Engineer: The target is a gamma-glutamylcyclotransferase AIG2-like domain-containing protein from Flavobacteriaceae: MPHLFTYGTLQDPYIQQQVFGRSLEGSPDVLNGFRISPEKIMGRYLVAEETNSTEDRIEGVVYELEQNELTKADQYEGAAYKKKKVGLKSGKTAWVYIRA

The starting nanobody, numbered sequentially rather than by an antibody scheme, is: QLQLVESGGGLVQPGGSLRLSCEASGSVDSINPMAWYRQAPGKQRELVAWITRGGSAMYADSVKGRFTISRDNAKNTVYLQMNSLRPEDTAIYYCAAQVLRSGKVKFHWGKGTPVTVSS

The predicted pose of the binder on its target:
Amino acid sequence: MPHLFTYGTLQDPYIQQQVFGRSLEGSPDVLNGFRISPEKIMGRYLVAEETNSTEDRIEGVVYELEQNELTKADQYEGAAYKKKKVGLKSGKTAWVYIRA
Amino acid sequence: QLQLVESGGGLVQPGGSLRLSCEASGSVDSINPMAWYRQAPGKQRELVAWITRGGSAMYADSVKGRFTISRDNAKNTVYLQMNSLRPEDTAIYYCAAQVLRSGKVKFHWGKGTPVTVSS
Repeated sequence: MPHLFTYGTLQDPYIQQQVFGRSLEGSPDVLNGFRISPEKIMGRYLVAEETNSTEDRIEGVVYELEQNELTKADQYEGAAYKKKKVGLKSGKTAWVYIRA
Repeated sequence: QLQLVESGGGLVQPGGSLRLSCEASGSVDSINPMAWYRQAPGKQRELVAWITRGGSAMYADSVKGRFTISRDNAKNTVYLQMNSLRPEDTAIYYCAAQVLRSGKVKFHWGKGTPVTVSS
């Protein structure tokens, strides 16, 4: 089952219900080497950017998704985001949405 | 047991300002993010503003430029400065926080604080 690391509105249970038809149960995790960009998507939405700094990290939540739910997450995030496969502090491999 | 206690709501005229506060107390492992939601009569609860432990903030389009979210991590307290208030901002405002408990993350909600913007 794919893992998705989240740092934005996909953690919102109202959004999860609308996007997936269920609330998700997740685990805390850390994405090292990334930061939340000071430049937001459409001036509003948080977006992760990869850095070369060992001092940068994002604290977020990792969820296990069905493959069809990952497709729904892609549709929700839209063309402004793309997925990248990353290694988390826990040792899990997960997808994260970054600027397209 | 996490408790979220909101304060600062009330009645205000259009164009006025209010500052909401929410203190999270109790035994918790982690609080990230903290947020404000609101629910107007007959409408669904909606996200107003959201802030990470690191200070990154996000706002609903309807409040951007008028509302400012901030937090004091040492006090586990989140604030919402609401300026240039409009009648459509009338709602019950709910504090929310995502917390780690027993290895799982869950959103917790306060009881809400009413805000009325009217002449």

Analyst: All structures and binding effects here are computed predictions, untested by experiment.

Engineer: What happens with nanobody methionine 58 to glutamate, valine 105 to leucine and lysine 106 to arginine?

Analyst: Predicted binding is weaker. Binder Met58 lay against target Thr9, Val105 against target Gly26, Pro28 and Val61, and Lys106 had no stable partner. The candidate cannot be placed reliably, and no single edit can be blamed.

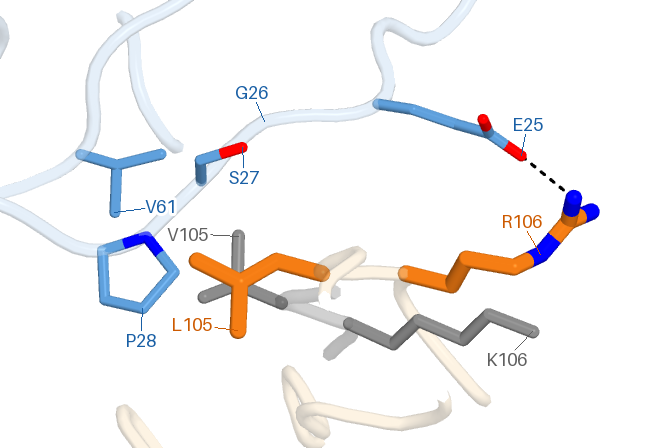
Valine 105 to leucine and lysine 106 to arginine, old side chains gray and new orange, with target Glu25, Gly26, Pro28 and Val61 in blue. These views use one predicted model apiece and draw its polar contacts as dashes; a bond that most other predictions lack is treated as absent in the text.

Engineer: And arginine 53 to serine, in CDR2?

Analyst: Computed binding is about level. The salt bridge to target Glu59 disappears, while binder Gln98 gains a hydrogen bond to target Gln11, which may compensate. The incumbent keeps arginine.

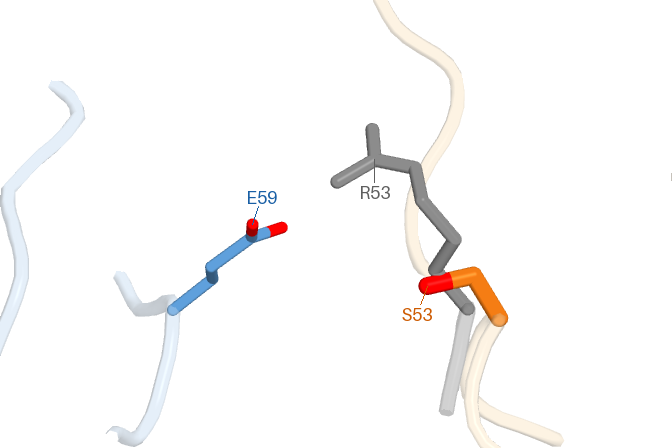
Arginine 53 to serine, beside target Glu59.

Engineer: What about tryptophan 50 to leucine, arginine 53 to tyrosine and phenylalanine 107 to arginine?

Analyst: This candidate underperforms in silico. Binder Trp50 covered target Gly8, Thr9, Gln11 and Asp12, Arg53 paired with target Glu59, and Phe107 rested on target Pro13. Losing those aromatic surfaces plausibly hurts, but there is no dependable new structure to confirm it.

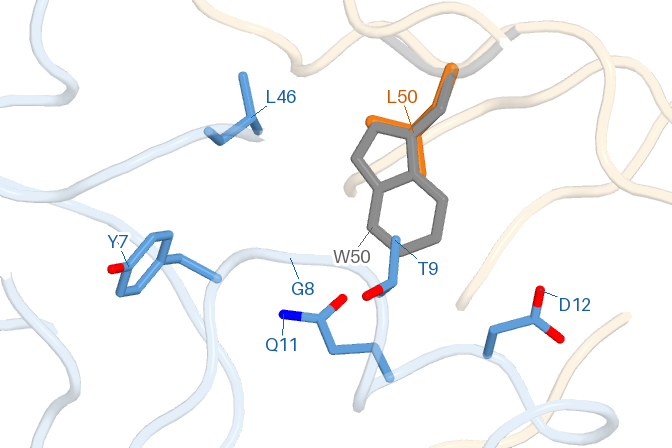
Tryptophan 50 to leucine, overlaid on the earlier pose, with target Gly8, Thr9, Gln11 and Asp12.

Engineer: Asparagine 32 to aspartate, glycine 103 to threonine and valine 105 to lysine?

Analyst: Predicted affinity falls. Binder Asn32 in CDR1 and Gly103 in CDR3 only grazed the target, whereas Val105 sat on the target's nonpolar Pro28 and Val61. A charge may be costly there, though the edits are confounded and the new arrangement is uncertain.

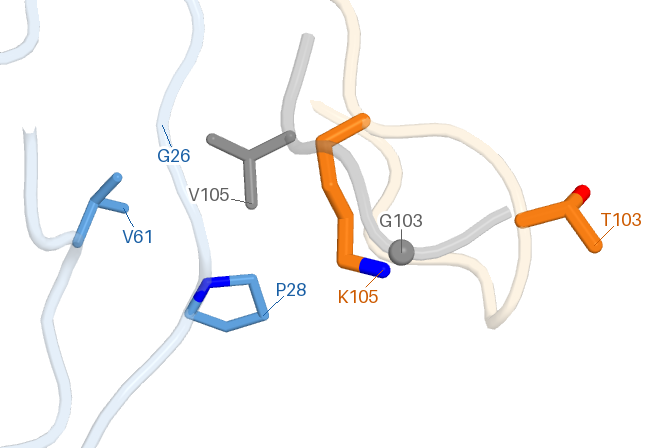
Valine 105 to lysine and glycine 103 to threonine, with target Gly26, Pro28 and Val61.

Engineer: How does lysine 104 to arginine fare, in CDR3?

Analyst: Computed binding goes down. The lysine leaned on target Glu25, and with arginine no clear binding mode emerges. The positive charge is preserved, and the contacts do not explain the loss.

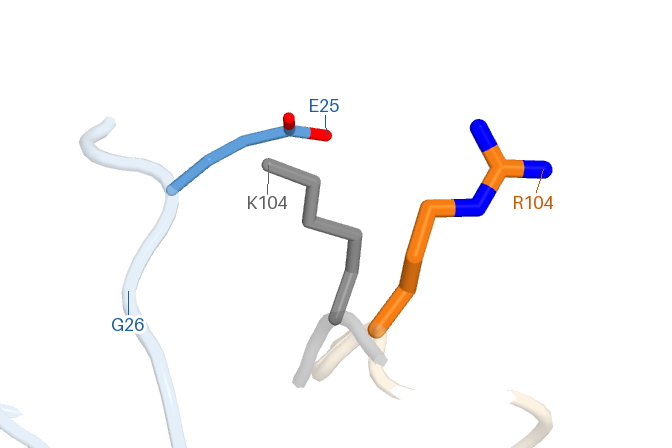
Lysine 104 to arginine, near target Glu25 and Gly26.

Engineer: Within CDR2, what about tryptophan 50 to tyrosine, serine 56 to threonine and alanine 57 to leucine?

Analyst: Together they are predicted to diminish binding. Binder Ser56 touched target Ile36, and Ala57 skimmed target Lys40 and Leu46. Added bulk there, or a smaller ring over target Gly8 and Thr9, could spoil the fit, but the complex is too uncertain to say which.

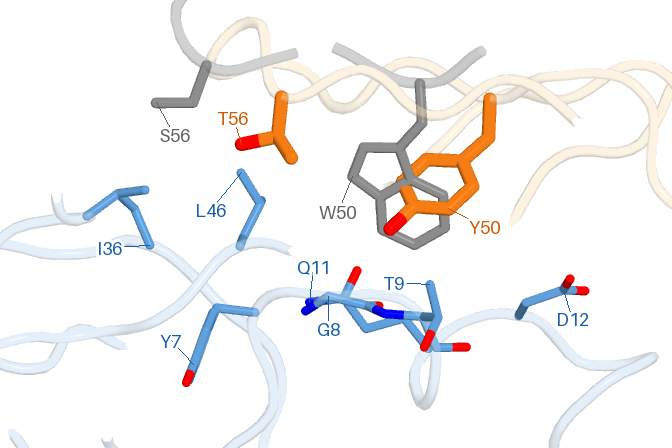
Tryptophan 50 to tyrosine and serine 56 to threonine, with target Gly8, Thr9, Gln11 and Ile36.

Engineer: Glycine 103 to asparagine?

Analyst: Predicted affinity is essentially unchanged. Glycine brushed target Gly26, Ser27 and Pro28, and asparagine finds no lasting partner, suggesting a peripheral position. The starting design remains the incumbent.

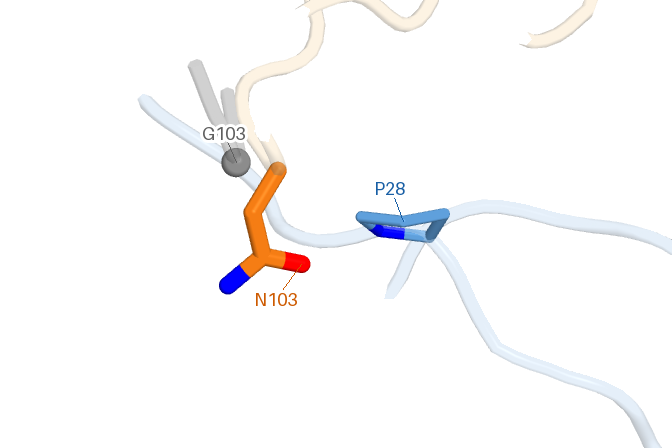
Glycine 103 to asparagine, near target Pro28.

Engineer: And phenylalanine 107 to leucine, in CDR3?

Analyst: Predicted binding is weaker. The ring lay on target Pro13, and the leucine candidate has no trustworthy placement. Aromatic faces pair well with proline rings, which may be what both leucine and the earlier arginine lack.

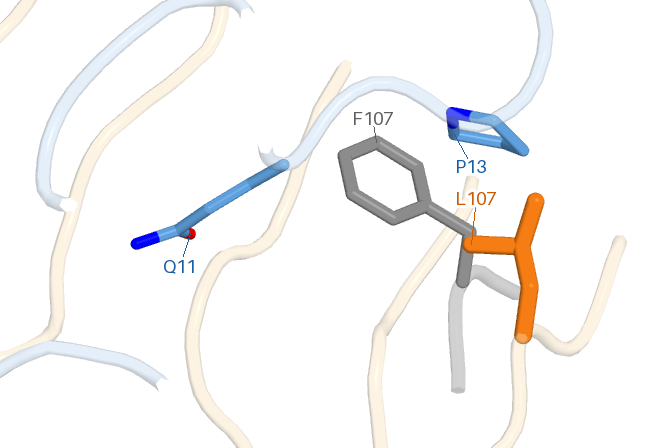
Phenylalanine 107 to leucine, with target Gln11 and Pro13.

Engineer: What does methionine 58 to isoleucine do, in CDR2?

Analyst: Predicted affinity rises sharply, making this the incumbent. Methionine touched target Thr9, whereas isoleucine settles against target Leu46. A branched, less flexible hydrocarbon plausibly suits that nonpolar loop residue.

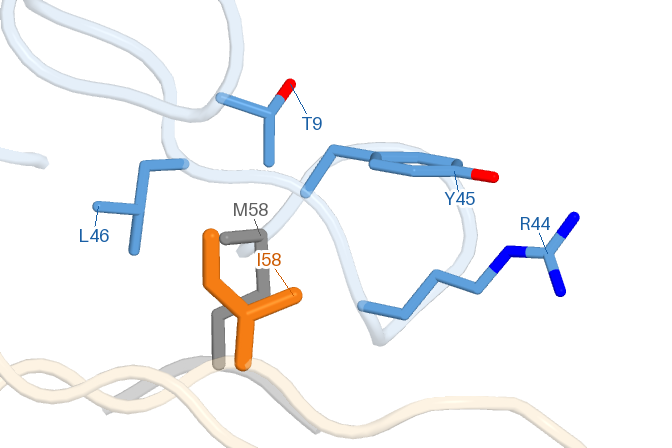
Methionine 58 to isoleucine, with target Thr9, Arg44, Tyr45 and Leu46.

Engineer: With Ile58 carried forward, how about valine 105 to tyrosine?

Analyst: It underperforms the incumbent in silico. Valine fitted against target Gly26, Pro28 and Val61. Tyrosine keeps the latter two and meets Gly26 through a backbone hydrogen bond. Binder Gln98 gains a hydrogen bond to target Tyr63, but framework Tyr37 loses its packing against target Tyr14, so the ring may shift the nanobody.

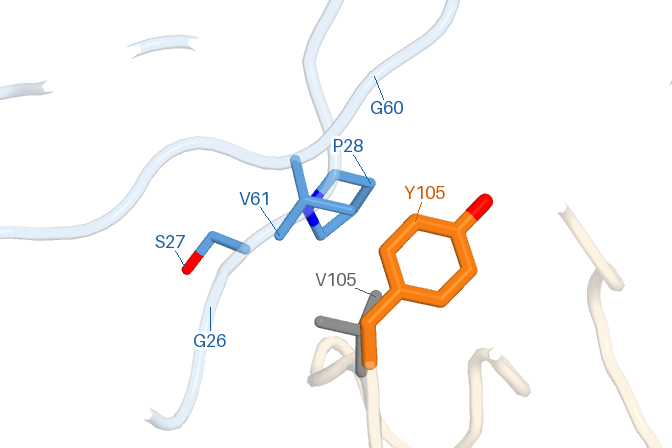
Valine 105 to tyrosine, with target Gly26, Pro28 and Val61.

Engineer: And valine 105 to tryptophan?

Analyst: Computed binding drops steeply. Valine's fit against target Gly26, Pro28 and Val61 gives way to an unresolved arrangement. Every replacement tried here is larger than valine, so limited room is a reasonable inference.

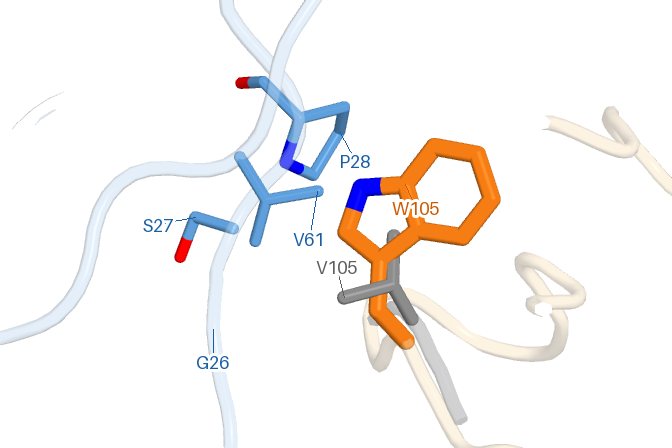
Valine 105 to tryptophan, with target Gly26, Ser27, Pro28 and Val61.

Engineer: Threonine 52 to glutamate, in CDR2?

Analyst: Predicted binding is far weaker. Threonine made only glancing contact with target Ile36 and Leu46, while glutamate presses against Leu46. It probably sheds water beside this nonpolar surface without gaining a countercharge.

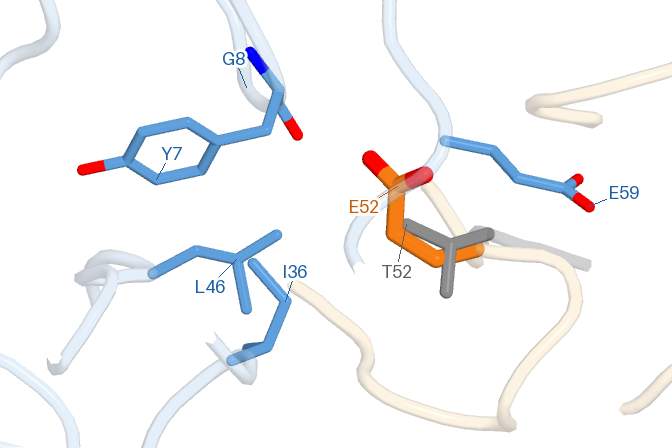
Threonine 52 to glutamate, with target Ile36, Leu46 and Glu59.

Engineer: What about leucine 100 to phenylalanine, in CDR3?

Analyst: This edit is predicted to boost binding and joins the incumbent. Leucine reached only target Pro28, while the broader ring also covers Gly60 and Val61, which likely helps. Packing shifts elsewhere too: binder Gln98 meets target Val61, and binder Trp50 trades target Gln11 and Asp12 for Thr9.

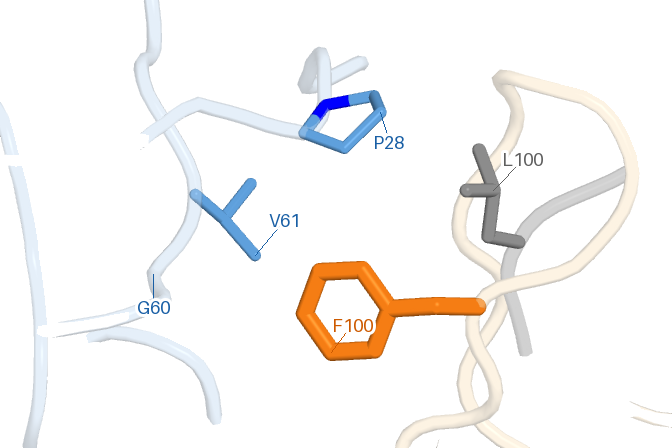
Leucine 100 to phenylalanine, with target Pro28, Gly60 and Val61.

Engineer: From there, isoleucine 58 to glutamate?

Analyst: Predicted affinity falls a long way. In the incumbent, isoleucine nestles among target Lys40, Arg44, Tyr45 and Leu46. Glutamate retains the last two and hydrogen-bonds to the Leu46 backbone, but forms no salt bridge. Despite its positive residues, this loop seems to prefer a nonpolar partner here.

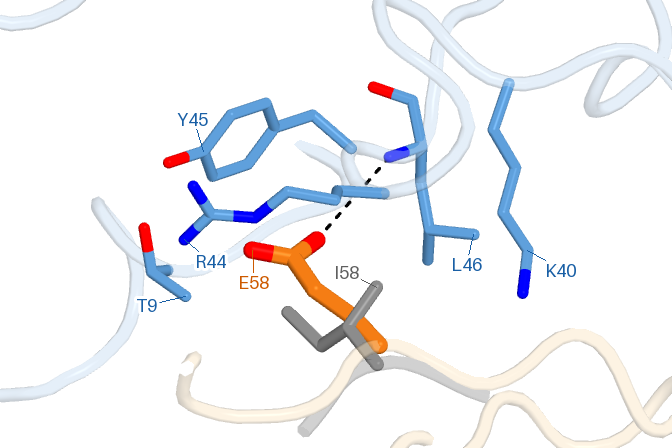
Isoleucine 58 to glutamate, with target Lys40, Arg44, Tyr45 and Leu46.

Engineer: How about proline 33 to serine, isoleucine 58 to methionine and glutamine 98 to asparagine?

Analyst: The candidate outperforms the incumbent in silico and replaces it. In CDR1, Pro33 hardly reached target Gln11, whereas Ser33 hydrogen-bonds to it, as neighboring Asn32 now does. In CDR3, Asn98 exchanges glutamine's packing against target Val61 for hydrogen bonds to target Gln11 and Tyr63. Binder Met58 holds target Arg44, Tyr45 and Leu46, but not Lys40. The polar network may explain the gain, but no edit is isolated, so this does not show that methionine beats isoleucine.

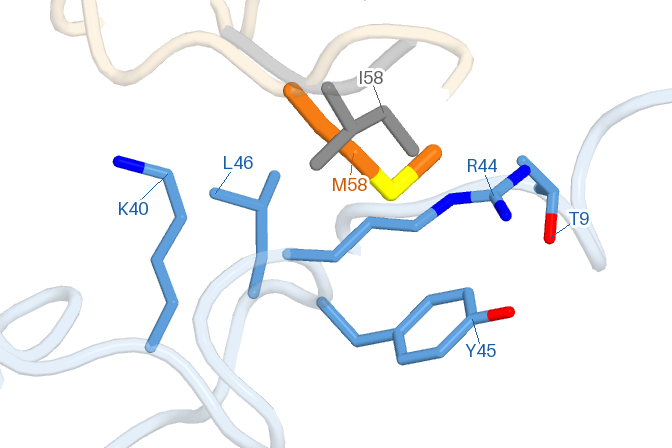
Isoleucine 58 to methionine, with target Lys40, Arg44, Tyr45 and Leu46.

Engineer: Serine 56 to alanine?

Analyst: Computed binding holds about steady, and the incumbent stays. Either side chain touches target Ile36, so the hydroxyl looks dispensable. Binder Tyr59 loses its backbone hydrogen bond to target Arg44 without evident cost.

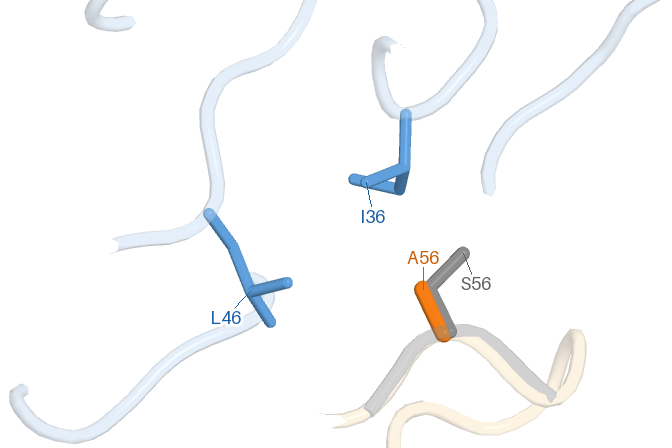
Serine 56 to alanine, with target Ile36 and Leu46.

Engineer: And arginine 53 to serine, phenylalanine 100 to leucine and lysine 106 to arginine?

Analyst: Predicted binding is weaker. Binder Ser53 replaces the salt bridge to target Glu59 with a hydrogen bond, and Leu100 touches target Pro28 as phenylalanine did. Binder Arg106 gains a salt bridge to target Glu25, while Asn98 loses its bond to target Tyr63. The earlier single edits make position 100 the likelier cause than 53, though that is an inference.

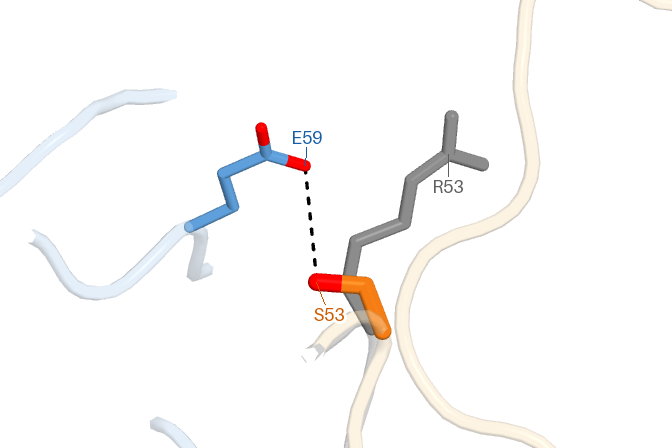
Arginine 53 to serine, shown with target Glu59.

Engineer: Which candidate is best overall?

Analyst: The one carrying proline 33 to serine, glutamine 98 to asparagine and leucine 100 to phenylalanine, with methionine back at 58. Its predicted binding is far stronger than the start's, and its interface is modeled with confidence: QLQLVESGGGLVQPGGSLRLSCEASGSVDSINSMAWYRQAPGKQRELVAWITRGGSAMYADSVKGRFTISRDNAKNTVYLQMNSLRPEDTAIYYCAANVFRSGKVKFHWGKGTPVTVSS

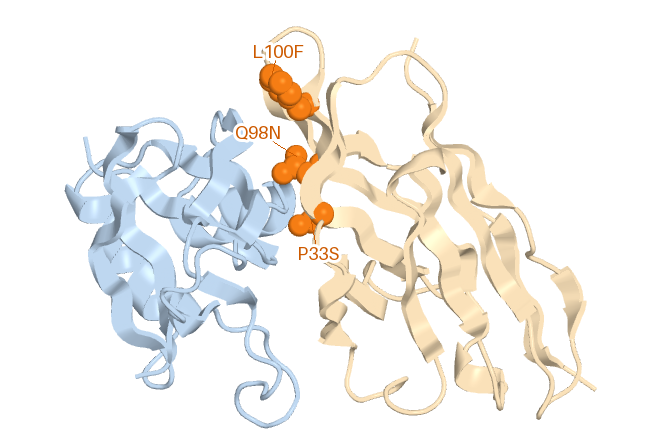
The final complex, target pale blue and binder pale orange, with side chains that differ from the start as orange spheres.

Engineer: What does this target want from a binder?

Analyst: The predictions favor nonpolar packing combined with a hydrogen-bond network. Binder position 58 suits isoleucine or methionine against the target loop from Arg44 to Leu46. Around target Pro28 and Val61, they favor phenylalanine at binder position 100 and compact valine at 105, with an aromatic ring at 107 over target Pro13. Short polar side chains at binder positions 32, 33 and 98 engage target Gln11, though their support is collective.

The best model also keeps binder Trp50 over target Gly8, Thr9 and Gln11, and uses the framework: Tyr37 hydrogen-bonds to target Asp12, Asp61 pairs with target Arg44, and Trp109 covers target Pro13 and Tyr14. None of these is varied alone. The predictions argue against glutamate at binder positions 52 and 58, large rings at 105, leucine at 107 and even the conservative arginine at 104.